# Exploring a minibinder against a bacterial cyclic nucleotide-binding domain-containing protein

Target, a bacterial cyclic nucleotide-binding domain-containing protein: MDIQRSELLRGVSSDFVKQIRAITVKESYDTGDILFRKGDPAEYLYVLLMGRIKLSLGERKQVVHIVSRSREAFGWSSLVGRKSYAGWAECETPATLQKIDSHKLLKILEKDPVSASAFYRQLAAMLGSRLLQSYSRYEKVFTGKTLI

Starting binder: MEEELMKFMDLDDETFEKMFKLLAKEFGISPSFVDKMISKMNKEEKEYLANLLLDLYNIAEKLGGNSSFFKFR

Here is the predicted structure of the unmutated complex.
């Protein structure tokens, strides 16, 4: 459960947290609001506070993940070297989000390598968790058991 | 080699399969099980997982780690 309490900020310095808070904006959205579309410049990292967000890919906008856990992050494309978002993010319900300017966040990361290492370690853990969830879905369909 | 470096949204099926199998081995998941998983995925599901694999690869590079096993061809 520790990963969900402070998903990306676990192990960073208090000064790093202060700087992130200073560049973070809290916003509310309605059902159907589009946060970003495929190809949009990847300018923000998002953290869910309340609600459900559909992440979709492809021409049919196939839903591939629902962001539904409090403090779950999404929209990290620019942090991993992408210039644009790979898909769509749409509010399935009314939602309250934190938006973090990714350009400013990258500058903060560059100035504090120790906190940056901790931050990227947590981001990797979150991505690994999402990948393992995909294995578990198909494993349950195929074998009826979870391998991991 | 520059052209092998990352079109994040253009991972072809062959490269995706290689990366997915390489990562699956790290978790003790057999290649034959991975083949069955891939056979059940639609295009969008493959794209999602390919993007996750590429993102993990890029994070490993930022950590200065052992990311060479994710090289593309």
């Amino acid at each position: 459960m520790d990963i969900q309490r402070s998903e990306l900020l676990r192990g960073v310095s208090s000064d790093f947290v202060k700087q992130i808070r200073a560049i973070t904006v809290k916003e509310s959205y309605d059902t159907g609001d589009i946060l970003f579309r495929k190809g949009d410049p990847a300018e923000y990292l998002y953290v869910l506070l309340m609600g459900r967000i559909k992440l979709s890919l492809g021409e049919r906008k196939q839903v591939v993940h629902i962001v539904s856990r409090s403090r779950e992050a999404f929209g990290w494309s620019s942090l991993v070297g992408r210039k644009s978002y790979a898909g769509w993010a749409e509010c399935e319900t009314p939602a309250t989000l934190q938006k973090i300017d990714s350009h400013k966040l990258l500058k903060i990361l560059e100035k504090d390598p120790v906190s940056a290492s901790a931050f990227y370690r947590q981001l990797a853990a979150m991505l690994g968790s999402r990948l393992l969830q995909s294995y578990s879905r198909y494993e349950k369909v195929f074998t009826g058991k979870t391998l991991i | 080699m520059e052209e092998e470096l990352m079109k994040f949204m253009d991972l072809d099926d062959e490269t995706f399969e290689k990366m997915f199998k390489l990562l699956a081995k790290e978790f003790g998941i057999s290649p034959s099980f991975v083949d069955k998983m891939i056979s059940k995925m639609n295009k969008e599901e493959k794209e999602y997982l390919a993007n996750l694999l590429l993102d993990l690869y890029n994070i490993a590079e930022k950590l200065g780690g052992n990311s060479s096993f994710f090289k593309f061809r």

All structures and binding outcomes here are computed predictions, and none has been measured.

## 1. Binder positions 9 and 47

Q: Judge the candidate that changes binder Met9 to Ala and Glu47 to Asp: does predicted binding drop?

A: No, it holds steady, so the starting binder remains the parent sequence. Loop position 9 has no steady target contact either way. In helix 4, the shorter Asp47 loses the salt bridge to target Lys38 and only grazes target Leu57, suggesting that the bridge is dispensable.

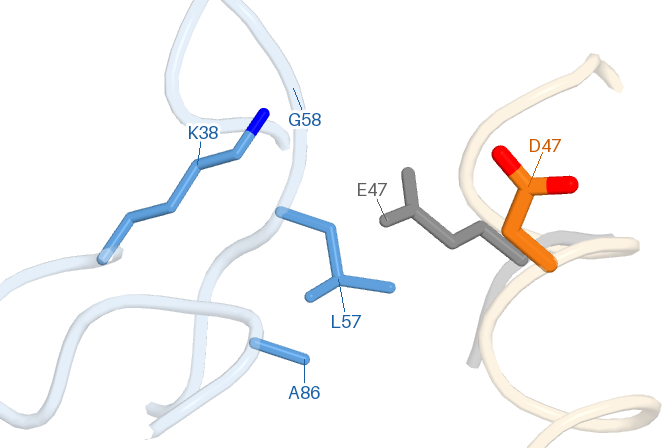
Glu47 to Asp near target Lys38 and Leu57, with the old side chain gray, the new one orange and target residues blue. The close-ups each come from a single predicted structure, whose polar contacts are dashed; the text goes by what most predictions agree on, which may be fewer bonds.

## 2. Binder positions 48 and 55

Q: Do Tyr48 to Phe and Asp55 to Ser cost us any predicted binding?

A: Yes, predicted binding falls, and the complex cannot be modelled confidently. In helix 4, Tyr48 rests on target Leu57, Val64 and His65, while Asp55 hydrogen-bonds to target Trp76 and pairs with Arg82. Phe lacks the hydroxyl and Ser the charge; either loss could matter.

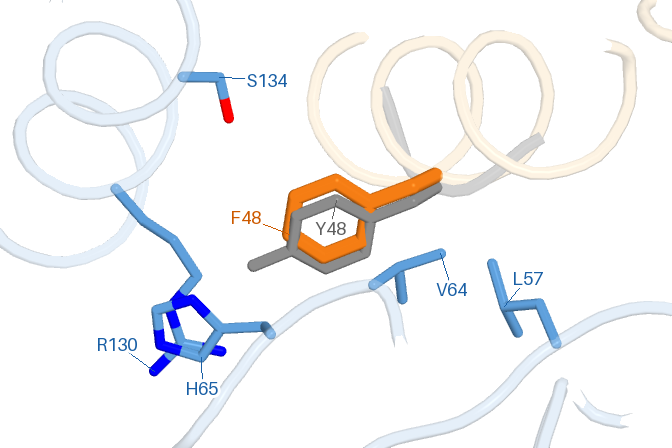
Tyr48 to Phe beside target Leu57, Val64 and His65.

## 3. Binder positions 27, 40 and 41

Q: With Phe27 to Val, Lys40 to Phe and Met41 to Arg, does predicted affinity rise or fall against the parent sequence?

A: Neither, although the binder shifts position. Val27 in helix 2 loses contact with target Leu132, and Phe40 in helix 3 keeps contact with target Tyr138. Loop residue Arg41 trades packing on that tyrosine for a hydrogen bond to the backbone of target Ser134. Gains and losses may cancel.

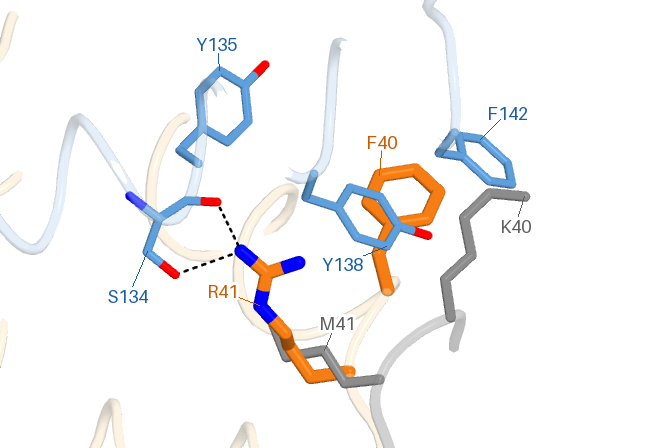
Met41 to Arg and Lys40 to Phe near target Ser134 and Tyr138.

## 4. Binder positions 37, 55 and 56

Q: Would you expect Met37 to Val, Asp55 to Gln and Leu56 to Ile to help the binder engage?

A: No, they should hinder engagement, and no reliable pose emerges. Met37 in helix 3 lies against target Tyr135 and Tyr138, and Leu56 in helix 4 against target Ala124 and Leu127. Val and Ile branch near the backbone and may fit poorly, while Gln55 cannot form the salt bridge to target Arg82. Any of these could be responsible.

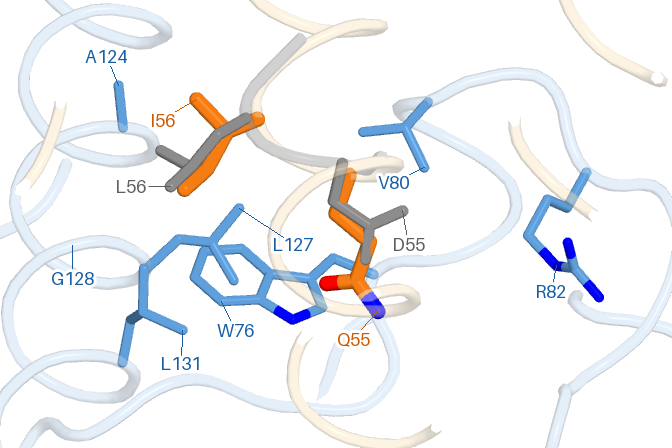
Asp55 to Gln and Leu56 to Ile near target Trp76, Arg82, Ala124 and Leu127.

## 5. Binder positions 9 and 37

Q: Consider Met9 to Phe with Met37 to Leu: does modelled binding drop?

A: No, it stays about level. Phe9 merely brushes target Arg82, and Leu37 preserves the packing on target Tyr135 and Tyr138. Leucine seems an adequate hydrophobic stand-in for methionine here.

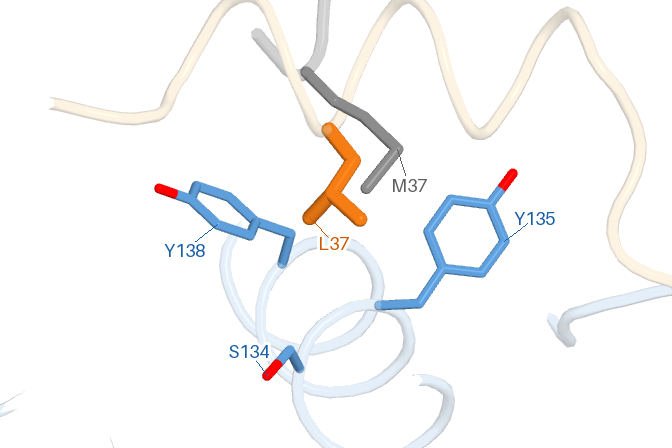
Met37 to Leu beside target Tyr135 and Tyr138.

## 6. Binder positions 52 and 63

Q: Is there a predicted cost to Leu52 to Phe with Leu63 to Val?

A: Yes, predicted binding weakens, and the binder's placement becomes uncertain. Along helix 4, Leu52 nestles against target Trp76, Arg130 and Leu131, and Leu63 meets target Ser117 and Tyr120. Phe may crowd the first site, or Val may fall short of the second.

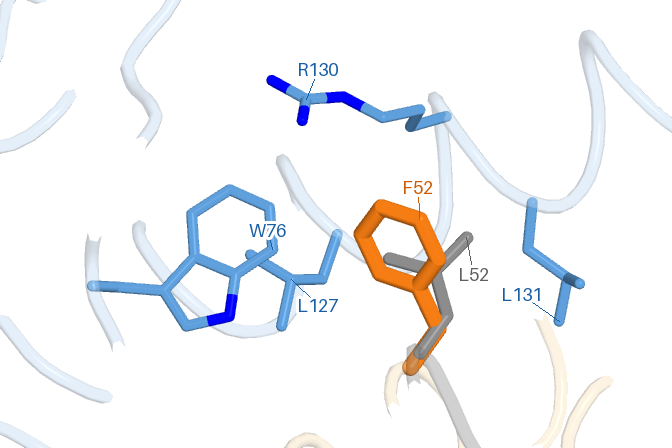
Leu52 to Phe among target Trp76, Arg130 and Leu131.

## 7. Binder positions 56 and 59

Q: Could you tell me whether Leu56 to Lys with Ile59 to Pro gains or loses predicted affinity?

A: It loses predicted affinity, leaving no trustworthy pose. Both original residues cover a hydrophobic patch, with Ile59 touching target Val80, Tyr120, Leu123 and Ala124. Lysine would bring a charge into that patch, and proline probably disrupts helix 4.

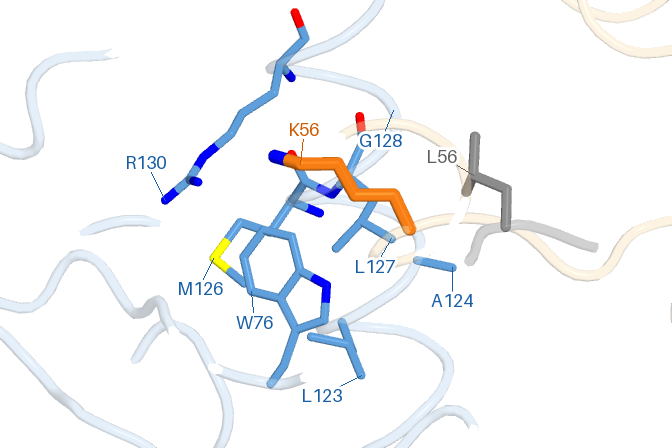
Leu56 to Lys near target Ala124 and Leu127, with the candidate laid onto the parent sequence's pose.

## 8. Binder positions 27, 29 and 33

Q: Should Phe27 to Leu, Ile29 to Ala and Phe33 to Tyr help engagement?

A: No, predicted engagement seems unaffected. Loop residue Ala29 lets go of target Tyr135, but Leu27 now touches it as well as target Leu132. In helix 3, Tyr33 retains packing on target Glu139 and Phe142 and adds a hydrogen bond to the Glu139 backbone. This region appears forgiving.

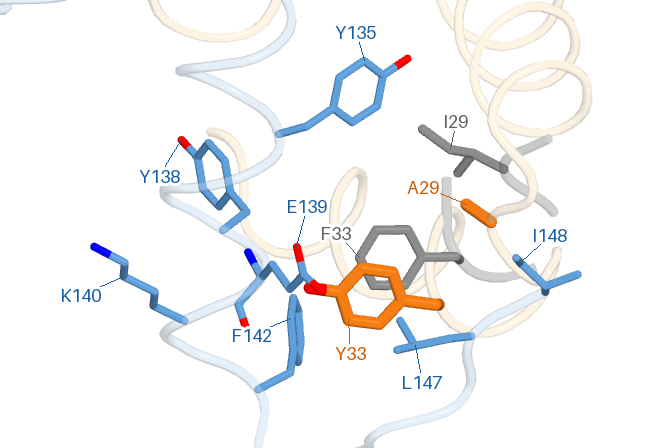
Phe33 to Tyr and Ile29 to Ala near target Tyr135, Glu139 and Phe142.

## 9. Binder positions 47, 51 and 59

Q: Judge Glu47 to Phe, Asn51 to Tyr and Ile59 to Trp together: does predicted binding drop?

A: Yes, it drops, with no dependable model of the complex. Three large rings arrive on helix 4, where Glu47 paired with target Lys38, Asn51 made a backbone hydrogen bond with target Arg82, and Ile59 sat among hydrophobic side chains. Crowding is plausible, but we cannot single out one substitution.

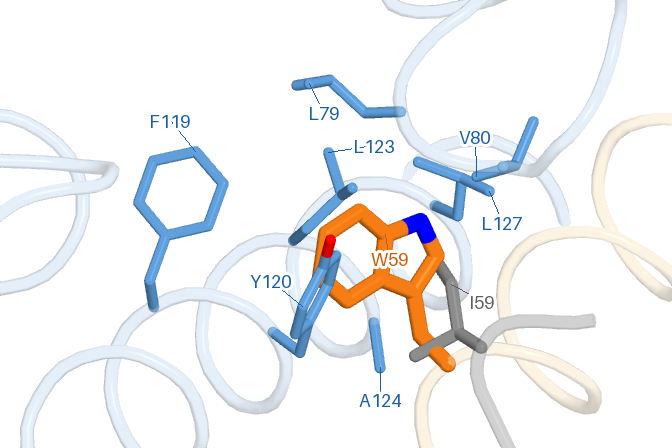
Ile59 to Trp near target Val80, Tyr120 and Leu123, with the candidate laid onto the parent sequence's pose.

## 10. Binder position 47

Q: Does Glu47 to Gln cost us anything?

A: No, predicted binding holds. Gln keeps glutamate's length and its packing on target Leu57, but gives up the salt bridge to target Lys38. Tested alone, that charge seems to contribute little.

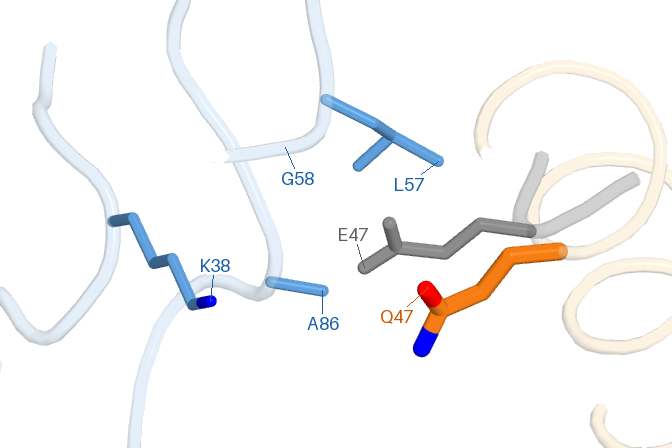
Glu47 to Gln beside target Lys38 and Leu57.

## 11. Binder positions 27 and 40

Q: Which way do Phe27 to Ile and Lys40 to Phe move predicted affinity?

A: There is no clear gain or loss. Ile27 touches target Tyr135 in place of Leu132, while Phe40 reaches target Phe142 as well as Tyr138. The extra aromatic packing brings no evident advantage in this combination.

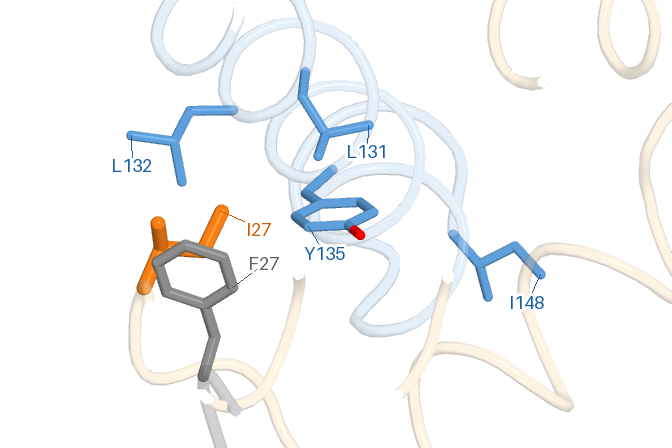
Phe27 to Ile near target Leu132 and Tyr135.

## 12. Binder position 52

Q: Would you expect Leu52 to Tyr to help?

A: No, it is predicted to hinder binding, and the pose becomes unreliable. This lone substitution echoes the candidate carrying Phe52. The space between target Trp76, Arg130 and Leu131 probably suits leucine better than an aromatic ring.

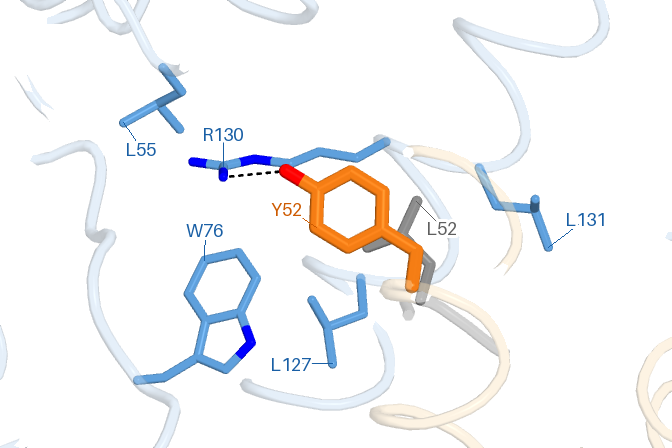
Leu52 to Tyr among target Trp76, Arg130 and Leu131.

## 13. Binder position 9

Q: Take Met9 to Gln: does computed binding drop?

A: No, it holds steady. Gln9 only skims target Arg82. Small, aromatic and polar residues have all been tolerated here, as befits a loop position largely outside the interface.

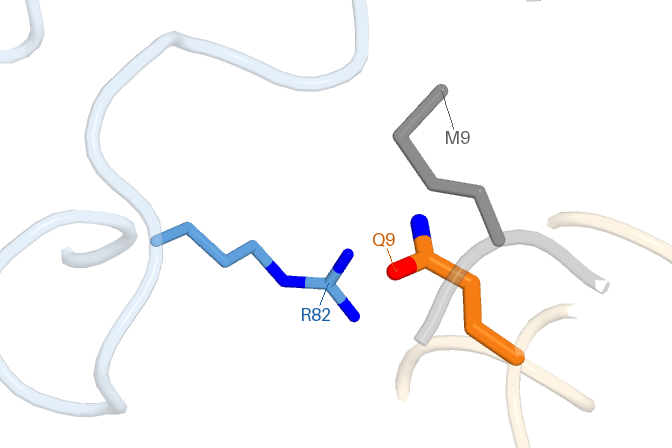
Met9 to Gln near target Arg82, with the old binder laid onto the new pose.

## 14. Binder positions 33 and 49

Q: Do Phe33 to Glu and Leu49 to Val cost us any binding?

A: No, predicted binding improves, and this candidate becomes the parent sequence. Glu33 gives up the packing on target Glu139 and Phe142. In helix 4, Val49 touches target Leu131 where Leu49 touched Ser134. That more hydrophobic pairing may help, but the contacts do not clearly explain the gain or assign it to either substitution.

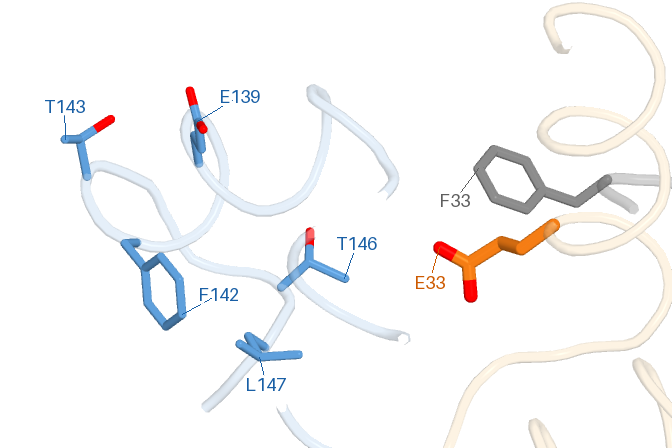
Phe33 to Glu near target Glu139 and Phe142.

## 15. Binder positions 34, 53 and 59

Q: Please tell me whether Val34 to Ser, Leu53 to Met and Ile59 to Val gain or lose predicted affinity against the new parent sequence.

A: They gain predicted affinity, and all three carry forward. Position 34 in helix 3 has no steady contact either way. In helix 4, flexible Met53 packs on target Leu131, which Leu53 only grazed in the parent sequence. Val59 exchanges target Val80 for Leu127 while keeping Tyr120, Leu123 and Ala124.

Elsewhere, binder Phe20 and Ala24 settle against target Tyr135, and binder Val49 leaves target Leu131. The hydrophobic face may fit better overall, though the credit cannot be divided.

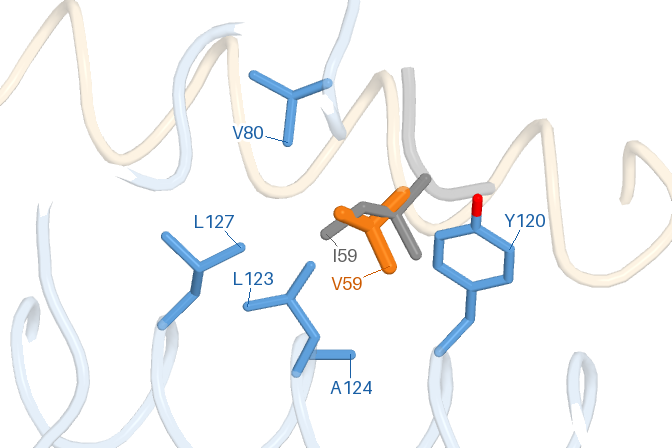
Ile59 to Val among target Val80, Tyr120, Leu123, Ala124 and Leu127.

## 16. Binder position 48

Q: Would you expect Tyr48 to Glu to help this binder engage?

A: Yes, it is predicted to help, and this candidate becomes the parent sequence. Tyr48 packed on target Leu57, Val64, His65 and Arg130, also hydrogen-bonding to that arginine. Glu48 keeps the Val64 contact, forms salt bridges with target Arg130 and Arg137, and hydrogen-bonds to target Ser134 and Tyr138. A carboxylate probably complements this cluster of positive charges and hydroxyls better than a ring does.

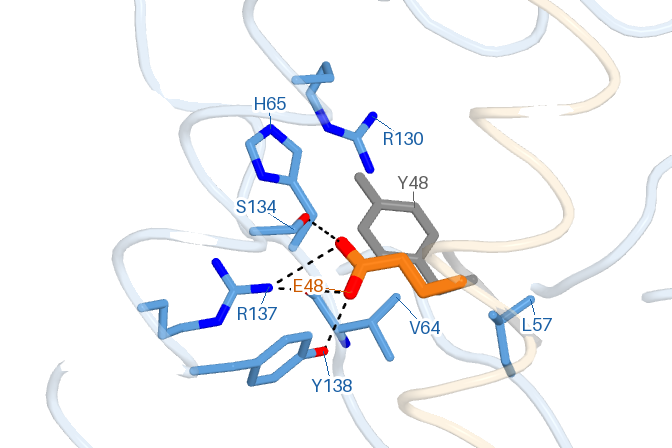
Tyr48 to Glu among target Val64, Arg130, Ser134, Arg137 and Tyr138.

## 17. Binder position 24

Q: Judge the Ala24 to Gly candidate: does predicted binding drop?

A: Yes, it drops. Ala24 in helix 2 presses its methyl group against target Tyr135, which glycine scarcely reaches. Glycine may also loosen the helix, and binder Ile29 and Lys36 lose their contacts with target Glu139 and Thr143.

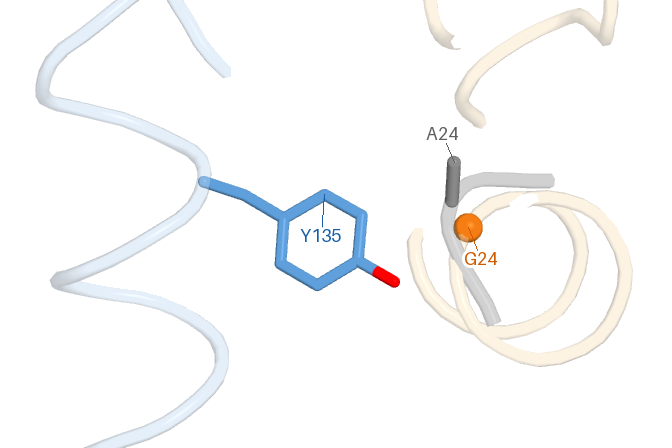
Ala24 to Gly beside target Tyr135.

## 18. Binder positions 39 and 40

Q: Do Ser39 to Lys and Lys40 to Leu cost us anything?

A: Yes, predicted binding declines. Position 39 in helix 3 has no steady contact before or after. Leu40 packs on target Tyr138 where Lys40 met Phe142, and neighbouring contacts rearrange. Since an earlier parent sequence tolerated Phe40, hydrophobicity alone is an unconvincing explanation, and the cause remains open.

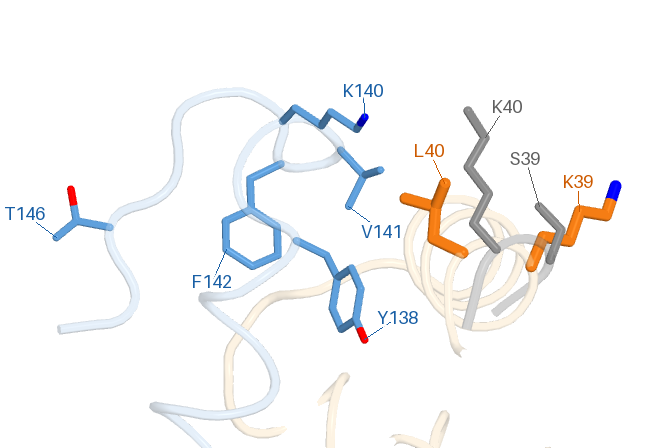
Lys40 to Leu and Ser39 to Lys near target Tyr138 and Phe142.

## 19. Binder positions 32 and 45

Q: Does predicted affinity rise or fall with Ser32 to Glu and Glu45 to Asp?

A: It falls. Position 32 in helix 3 stays without a steady contact. In helix 4, Asp45 keeps the hydrogen bond to target Gln62 and adds one to target Tyr138. However, binder Lys40 and Met41 lose target Phe142, and binder Lys36 loses target Thr143. That lost packing may outweigh the new bond.

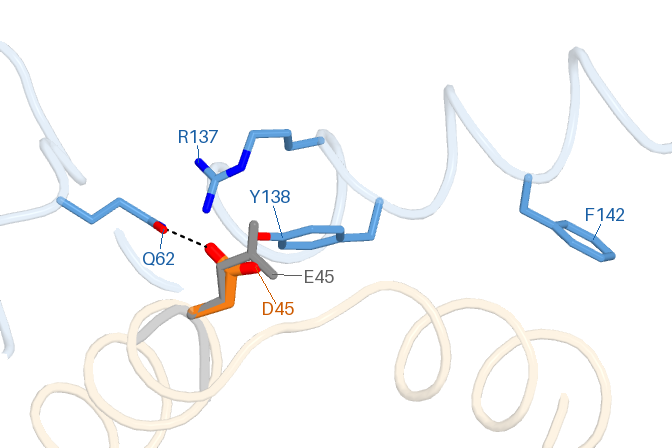
Glu45 to Asp near target Gln62 and Tyr138.

## What the predictions favor

The best design is candidate 16, which has a confidently modelled interface and is predicted to bind far better than the start. It carries Phe33 to Glu, Val34 to Ser, Tyr48 to Glu, Leu49 to Val, Leu53 to Met and Ile59 to Val.

Final binder: MEEELMKFMDLDDETFEKMFKLLAKEFGISPSESDKMISKMNKEEKEEVANLMLDLYNVAEKLGGNSSFFKFR

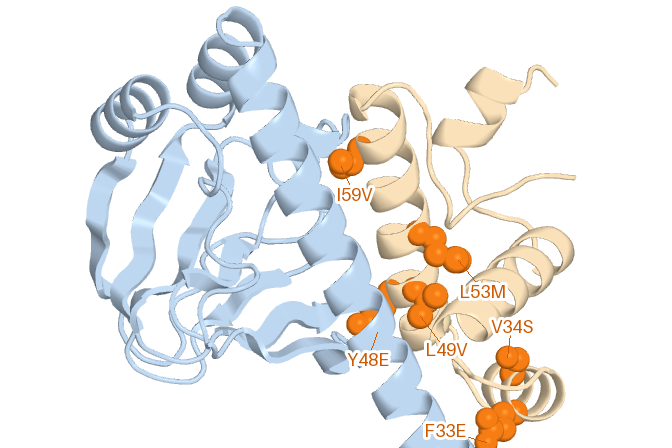
The whole final complex, with the target pale blue, the binder pale orange and side chains that differ from the start as orange spheres.

The predictions favor aliphatic side chains along binder helix 4, with Val49, Leu52, Met53, Leu56, Val59 and Leu63 covering the target helix from Ser117 to Tyr138. Binder Phe20, Leu23, Ala24, Phe27 and Met37 add hydrophobic packing around target Tyr135.

Among the binder's acidic residues, Glu48 is favored for its pairing with target Arg130 and Arg137. Asp55, facing target Trp76 and Arg82, seems worth keeping, although it was never changed alone. Position 9 and the charge at 47 appear to matter little.

The predictions argue most directly against Tyr at binder position 52 and Gly at 24. Combined substitutions also suggest avoiding a positive charge at 56 and proline or a large ring at 59.